Designing a minibinder against an FmdE family protein

The target is an FmdE family protein from Hyphomicrobiales, or possibly one domain of it: MRRLLVLLAVIHLSLSQVRAETAQDWATLGARVHGGYGAFIPLGVKIGLDAREKLKAGPRELSVLYFDNPKAPCACFADGIAIATVASPGQRSLVMASEQAPDMAAAVIVIRPRKGGPGLKYTIPMASLPRLAEINKRVQDPVVRHDAVMKMDGLFAVTAAD

The starting binder has 66 residues: MTLEDVIILLELLLQRDQRDYSPEEADRRIAAAIEEALAENPEYAGKKDEIEERMRDFRDNGKYEV

Folding the sequences together gives this model.
């Protein structure tokens, strides 16, 4: 009886301590960092989480090199990537490159393990921007907006960095 | 890209330029961006007046969250 009750309590405590971030968690973090939660930010979160999964990396274990396109309306994806990876200028793990992205890309993002090894290259085509802008028009709730972006396919391409 | 996609991209640029530049400079920048977009999308060469009308409407009434 006592060992069964202790086992059930340990299982319950273990389950209550392990949860993925919710859409509200991301929207709260994103708004604190970026000042709002337009659809560009959850796309950055999606990229950062994809990189963590593919590279088997935890927070603060990745470096991010962001190639901006001056024809893009902003570099807002960088803030979503930052909160998902815990990469930052202060950690010297998020860098805005001096080189530009190619003309057809709104951004190119190279993500690598900080300890070395193969990385990933994310390409966001300019054509993804109207699709994200339409979500902002249709959806005002940041939680619903986050979930909509996380369900969209074809917003970016992923290739090997090297 | 569709004509609507091109217009949305130009609206996003106008919003950025209105934030970052004087009204006169923002107007010069969007006029140049329209010409570049038409050169890059020659199938829409005859749509310049429609694009300019959409930019005027957006300038007064539009906003995208980014």
């Amino acid at each position: 009886m006592r060992r069964l009750l202790v086992l059930l309590a340990v299982i319950h405590l273990s389950l209550s301590q392990v949860r993925a971030e919710t859409a509200q968690d991301w929207a709260t973090l994103g708004a604190r960092v970026h000042g709002g939660y337009g659809a560009f930010i959850p796309l950055g979160v999606k990229i950062g989480l994809d990189a963590r999964e593919k590279l088997k990396a935890g927070p603060r274990e990745l470096s991010v090199l962001y190639f901006d396109n001056p024809k893009a309306p902003c570099a807002c994806f960088a803030d979503g990537i930052a909160i998902a990876t815990v990469a930052s200028p202060g950690q010297r793990s998020l860098v805005m490159a001096s080189e530009q992205a190619p003309d057809m890309a709104a951004a190119v993002i190279v993500i690598r393990p900080r300890k070395g090894g193969p990385g990933l290259k994310y390409t966001i085509p300019m054509a993804s921007l109207p699709r994200l802008a339409e979500i902002n028009k249709r959806v005002q709730d940041p939680v619903v907006r986050h979930d909509a972006v996380m369900k969209m396919d074809g917003l970016f391409a992923v290739t090997a960095a090297d | 890209m569709t004509l609507e996609d091109v217009i949305i991209l130009l609206e996003l640029l106008l919003q950025r330029d209105q934030r970052d530049y004087s009204p006169e400079e923002a107007d010069r920048r969007i006029a140049a961006a329209i010409e570049e977009a038409l050169a890059e999308n020659p199938e829409y060469a005859g749509k310049k007046d429609e694009i300019e009308e959409r930019m005027r409407d957006f300038r007064d009434n539009g906003k995208y969250e980014v």

The site combines a target loop around Pro70, Lys71, Ala72 and Pro73 with a helical face bearing Leu129, Pro130 and Ala133. The binder's first helix lies across both, and its second helix offers Glu36 and Glu40 to the target's Lys71. The binder's tail ends near the target's Phe40, Cys74, Cys76 and Arg145. All structures and effects described here come from computer prediction, and none is measured.

Trial 1. Lysine in place of the binder's Ala45 is predicted to be tolerated, with no real change in rank. Neither side chain makes steady contact with the target from this loop, so the added charge has no evident partner there. The starting design remains the current lead.

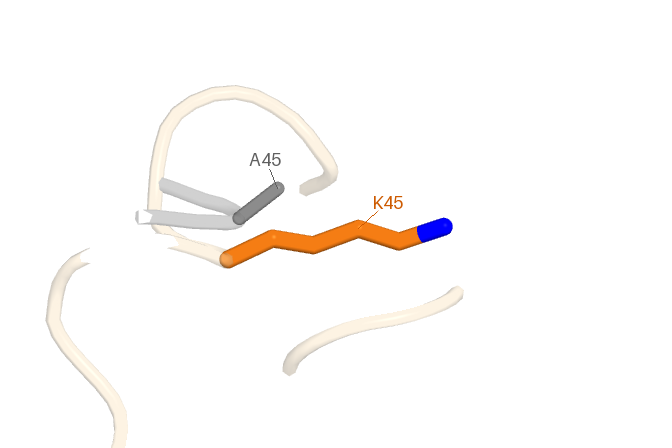
Lysine in place of Ala45, with no target residue near enough to draw; close-ups show the old side chain in gray, the new one in orange and target residues in blue. Each close-up shows one of several predicted models, with close polar atoms joined by dashes; only those that persist from model to model count as bonds in the text.

Trial 2. With alanine in place of Leu9 and arginine in place of Glu36, the binder ranks far worse and has no reliable docked position. Leu9 normally rests on the target's Leu129 and Pro130, and Glu36 forms a salt bridge with its Lys71. Alanine removes hydrophobic surface, while arginine turns a likely attraction into a repulsion. Either could be responsible, and both are dropped.

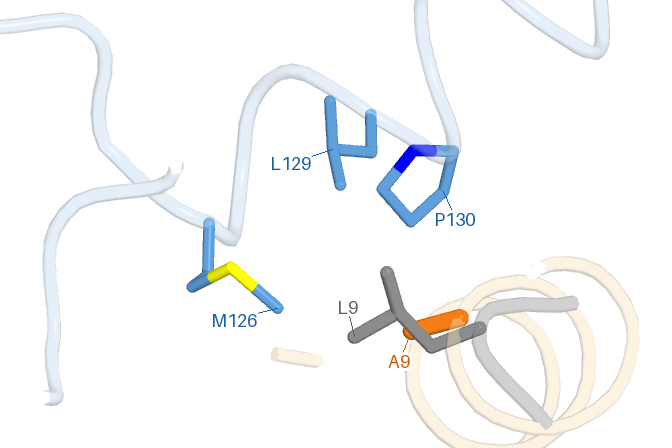
Alanine in place of Leu9, with the target's Met126, Leu129 and Pro130.

Trial 3. Proline in place of Leu12 is predicted to weaken binding. The leucine sits in the first helix against the target's Pro73 and Ala133, whereas the proline variant cannot be placed with confidence. Proline lacks the backbone NH that a helix needs, so it probably distorts the helix as well as shortening the side chain. Leucine stays.

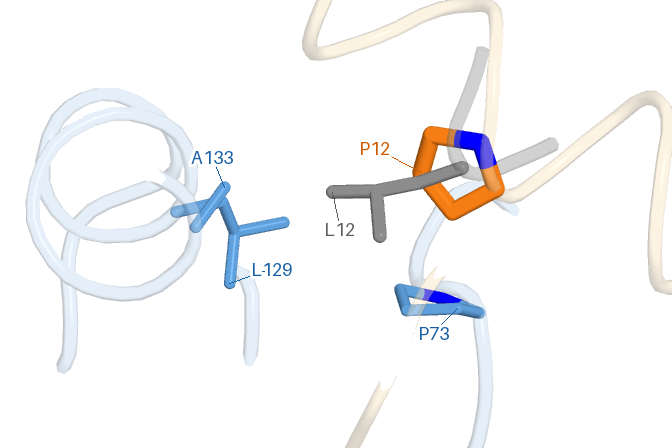
Proline in place of Leu12, with the target's Pro73, Leu129 and Ala133.

Trial 4. Phenylalanine in place of Leu12, together with histidine in place of Leu13, ranks better. Phe12 keeps the contacts with the target's Pro73 and Ala133 and also reaches Leu129, suggesting that a larger ring suits this nonpolar patch. His13 settles against the target's Lys71, which Leu13 only grazes. The binder's Arg16 gains a salt bridge to the target's Asp68 and a hydrogen bond to the Asn69 backbone, and Glu4 no longer sits near the like-charged target Glu134. The credit cannot be divided between the substitutions, and both enter the current lead.

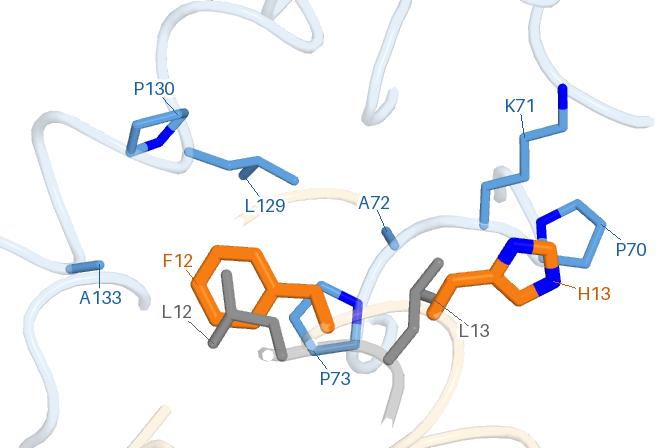
Phenylalanine and histidine in place of Leu12 and Leu13, with target residues including Lys71, Pro73, Leu129 and Ala133.

Trial 5. Predicted affinity decreases with histidine in place of Glu65. The backbone hydrogen bond to the target's Asn136 survives, but the salt bridge to Arg145 and the packing on Gly38 disappear. A mostly neutral histidine cannot supply the negative charge, which is the likeliest reason. Glutamate is retained.

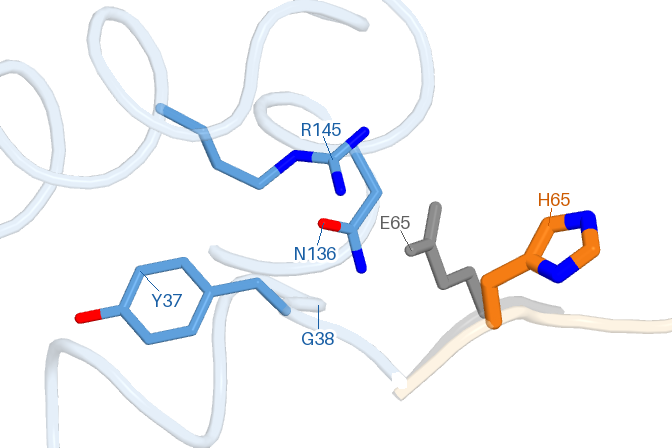
Histidine in place of Glu65, with the target's Tyr37, Gly38, Asn136 and Arg145.

Trial 6. The combination of tryptophan in place of Ile8, leucine in place of Arg19 and alanine in place of Glu36 is predicted to be severely damaging. No dependable complex emerges. Tryptophan may be too bulky where Ile8 meets the target's Pro130, and alanine gives up the salt bridge to Lys71. Arg19 has no lasting target contact, though it cannot be cleared of blame. None is kept.

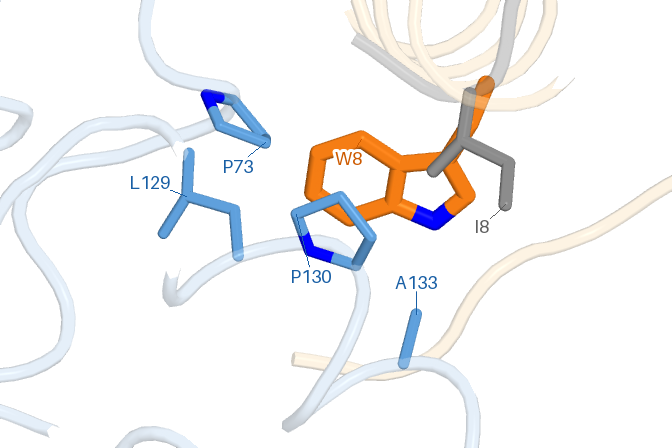
Tryptophan in place of Ile8, with the target's Pro73, Leu129, Pro130 and Ala133.

Trial 7. A variant with methionine in place of Leu9, leucine in place of Phe12 and tyrosine in place of Arg19 ranks far worse. Its docking is uncertain, so only the old contacts offer clues. Leu9 covers the target's Met126, Leu129 and Pro130, with Phe12 next to it on Pro73, Leu129 and Ala133. Reshaping both may spoil a shared hydrophobic fit, although position 19 could also contribute. The current lead stands.

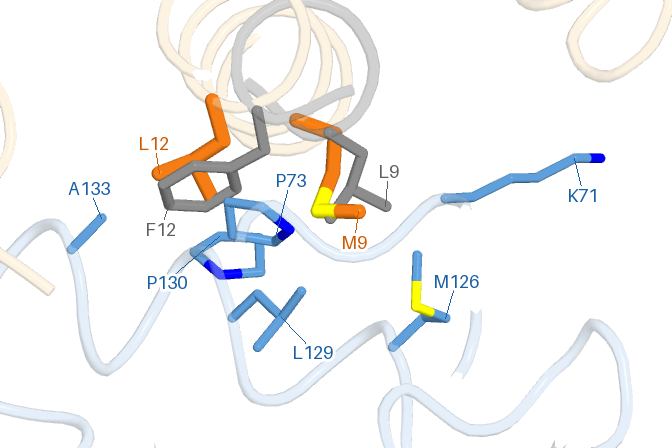
Methionine and leucine in place of Leu9 and Phe12, with target residues including Pro73, Met126, Leu129 and Pro130.

Trial 8. With phenylalanine in place of Val66, the binder is predicted to bind more weakly. This last residue still touches the target's Pro73 and Cys74 and makes a backbone hydrogen bond to His34, but it leaves Phe40 and Cys76. Farther off, the binder's Arg16 loses its links to the target's Asp68 and Asn69, and His13 comes away from Lys71. The ring may be awkwardly large for this spot, and valine stays.

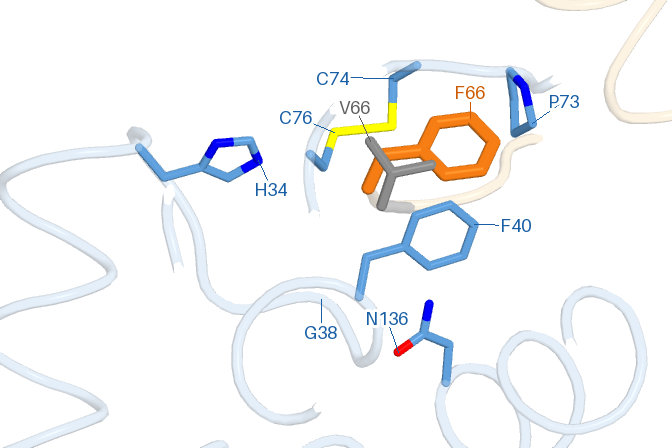
Phenylalanine in place of Val66, with target residues including His34, Phe40, Pro73, Cys74 and Cys76.

Trial 9. Methionine in place of Ile8 plus glutamine in place of Arg16 is predicted to weaken binding sharply, leaving no trustworthy binding mode. Arg16 pairs with the target's Asp68, donates hydrogen bonds to the backbone of Asn69 and Ala72, and lies against Pro70 and Pro73. A shorter, uncharged glutamine is unlikely to do all that. This makes it the stronger suspect, but the change beside the target's Pro130 at position 8 is not tested separately. Both are discarded.

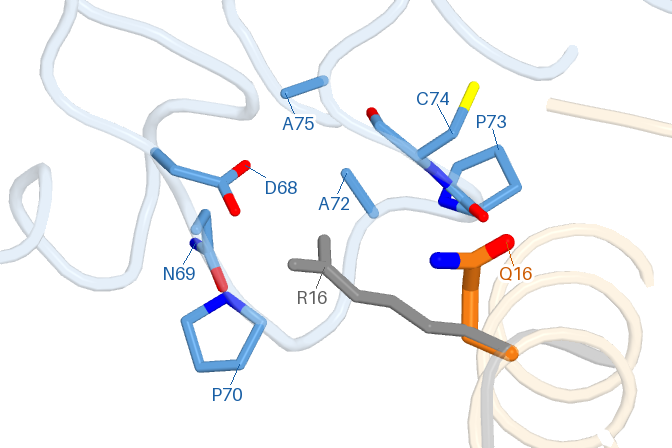
Glutamine in place of Arg16, laid onto the earlier design's pose, with target residues including Asp68, Asn69, Pro70, Ala72 and Pro73.

Trial 10. Isoleucine in place of Val66 leaves predicted affinity about the same. It packs against the target's Pro73, Cys74 and Cys76, though no longer against Phe40. A slightly longer branched side chain apparently fits, and that Phe40 contact seems dispensable. The current lead keeps valine.

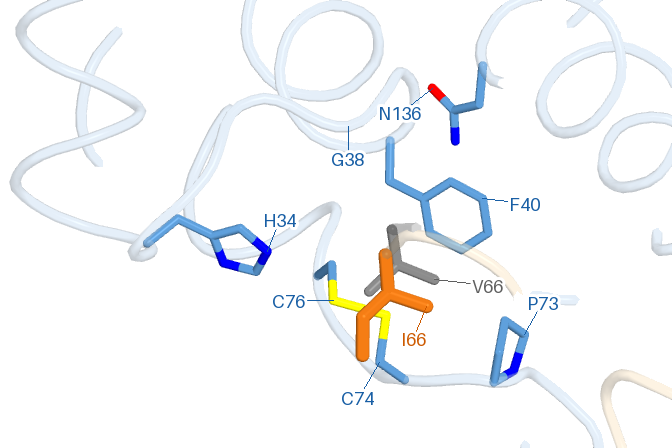
Isoleucine in place of Val66, with target residues including Phe40, Pro73, Cys74 and Cys76.

Trial 11. Arginine in place of Tyr64 ranks far better. The tyrosine rests on the target's Ala133, which the arginine hardly brushes, and no new salt bridge appears. Elsewhere, the binder's Phe12 now reaches the target's Phe40. Removing the tyrosine ring may let the helix seat more closely, but the contacts do not fully explain so large a gain. Arg64 joins the current lead.

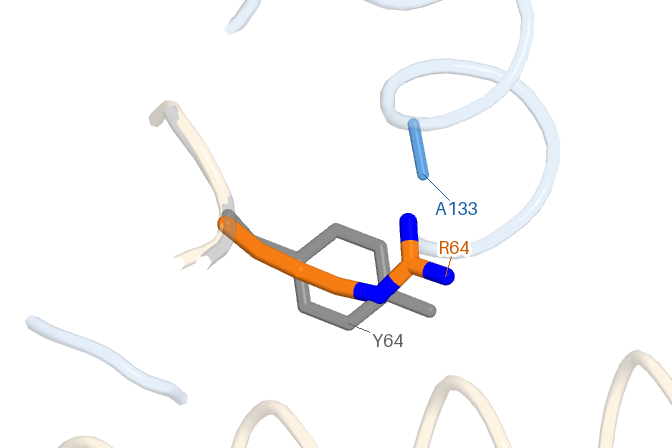
Arginine in place of Tyr64, with the target's Ala133.

Trial 12. Threonine in place of Ile8, leucine in place of Asp17 and lysine in place of Ala45 are together predicted to be advantageous. Thr8 touches the target's Pro130 just as isoleucine does, and positions 17 and 45 still have no steady partner, so the contacts leave the gain unexplained. Leucine favors a helix more than aspartate does, which might help. Lys45 alone makes no difference in trial 1, hinting that the benefit lies with the other substitutions. All three are carried forward.

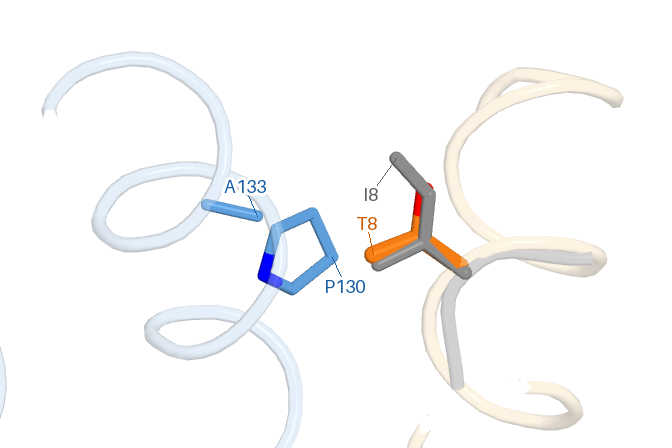
Threonine in place of Ile8, with the target's Pro130 and Ala133.

Trial 13. Predicted affinity decreases steeply with histidine in place of Gln15 and tyrosine in place of Arg16. The variant finds no convincing position on the target. Gln15 only skims the target's Pro73, whereas Arg16 holds Asp68 and the neighboring loop backbone. As in trial 9, losing arginine's charge and hydrogen bond donors is the probable cause, though again it is not isolated. Neither substitution is adopted.

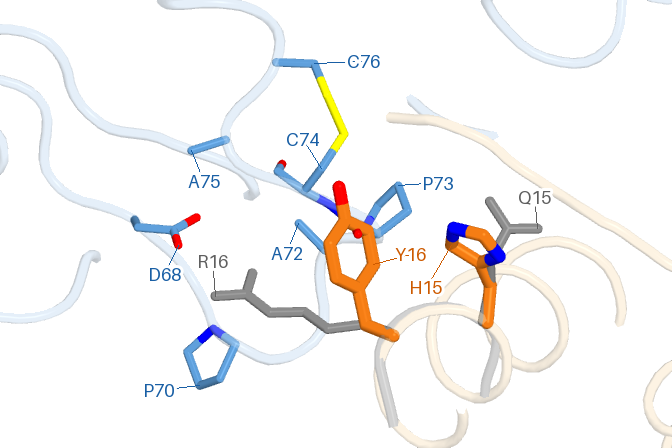
Tyrosine in place of Arg16 and histidine in place of Gln15, laid onto the earlier design's pose, with target residues including Asp68, Pro70, Ala72 and Pro73.

Trial 14. Leucine in place of Phe12, paired with asparagine in place of Val66, ranks worse. Leu12 keeps the target's Pro73 and Leu129 but lets go of Phe40 and Ala133. Asn66 preserves valine's contacts and adds a backbone hydrogen bond to the target's Ala39. Reduced packing at position 12 could explain the drop, as could placing a polar amide among nonpolar neighbors. The current lead is unchanged.

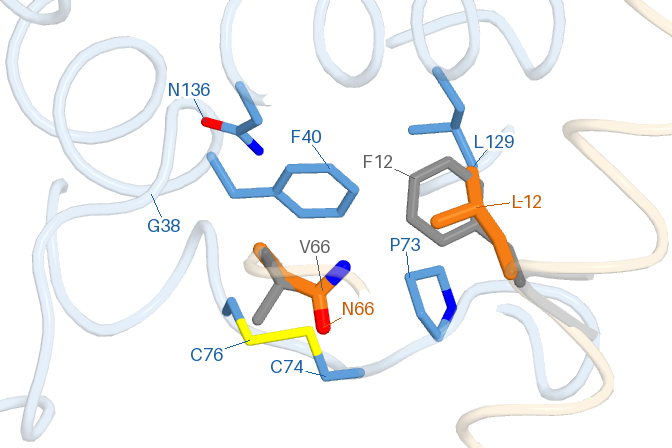
Leucine and asparagine in place of Phe12 and Val66, with target residues including Phe40, Pro73, Cys74, Cys76 and Leu129.

Trial 15. Phenylalanine in place of Val66, now on the updated lead, is predicted to weaken binding. This time it keeps valine's contacts and also packs on the target's His34, while the binder's Arg16 loses only its packing on Ala72. The contacts do little to explain the result. In both trials with this ring, however, Arg16 shifts, so bulk at the tail may subtly reposition the binder. Valine stays.

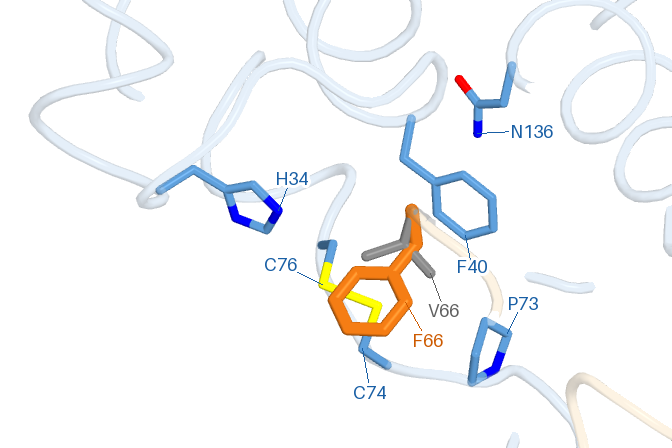
Phenylalanine in place of Val66, with target residues including His34, Phe40, Pro73, Cys74 and Cys76.

Trial 16. With phenylalanine in place of Leu9, the binder is predicted to bind far more weakly. The ring touches the target's Met126 and Pro130 but misses Leu129. Both side chains are hydrophobic, so shape is the likely problem, with a flat ring fitting less well than branched leucine. The substitution is rejected.

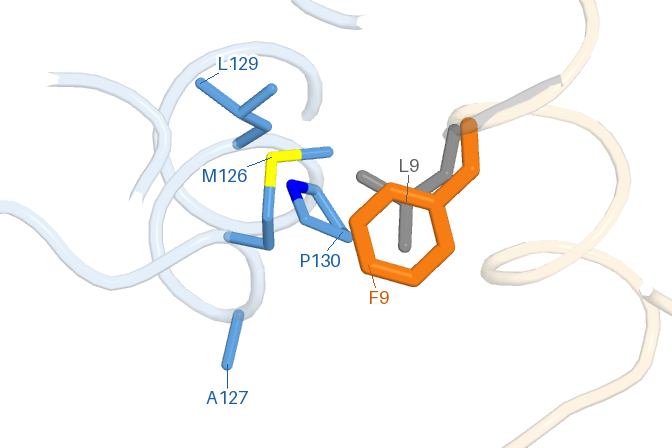
Phenylalanine in place of Leu9, with the target's Met126, Ala127, Leu129 and Pro130.

The best design overall comes from trial 12. It carries Thr8, Phe12, His13, Leu17, Lys45 and Arg64, ranks far better than the start, and has a confidently predicted interface: MTLEDVITLLEFHLQRLQRDYSPEEADRRIAAAIEEALAENPEYKGKKDEIEERMRDFRDNGKREV

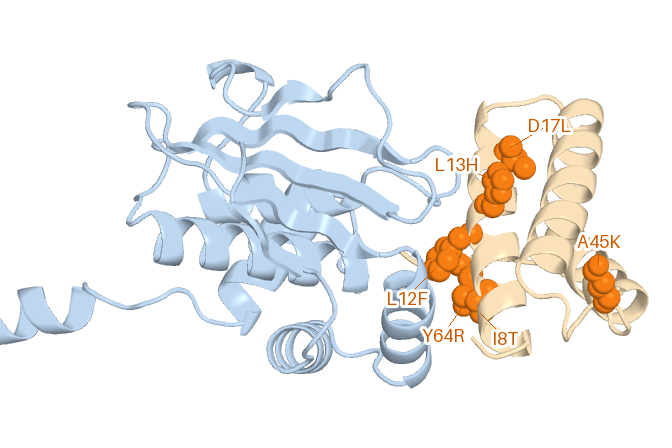
The final complex, with the target in pale blue, the binder in pale orange and side chains that differ from the start as orange spheres.

For this target, the predictions favor a first helix with leucine at position 9 against the target's Met126, Leu129 and Pro130, and phenylalanine at 12 spanning Phe40, Pro73, Leu129 and Ala133. They favor arginine at 16 for the target's Asp68 and the adjoining backbone, with His13 and Glu36 beside its Lys71. Threonine is enough at position 8. The support for most of these comes from combined substitutions, so it is less certain than for Leu9.

In the tail, the predictions clearly prefer arginine to tyrosine at 64. They also favor glutamate at 65 for the target's Arg145, and valine or isoleucine at 66 against its Pro73, Cys74 and Cys76. They argue against phenylalanine at 9 or 66, proline at 12 and, more tentatively, removing the charge from Arg16 or Glu36.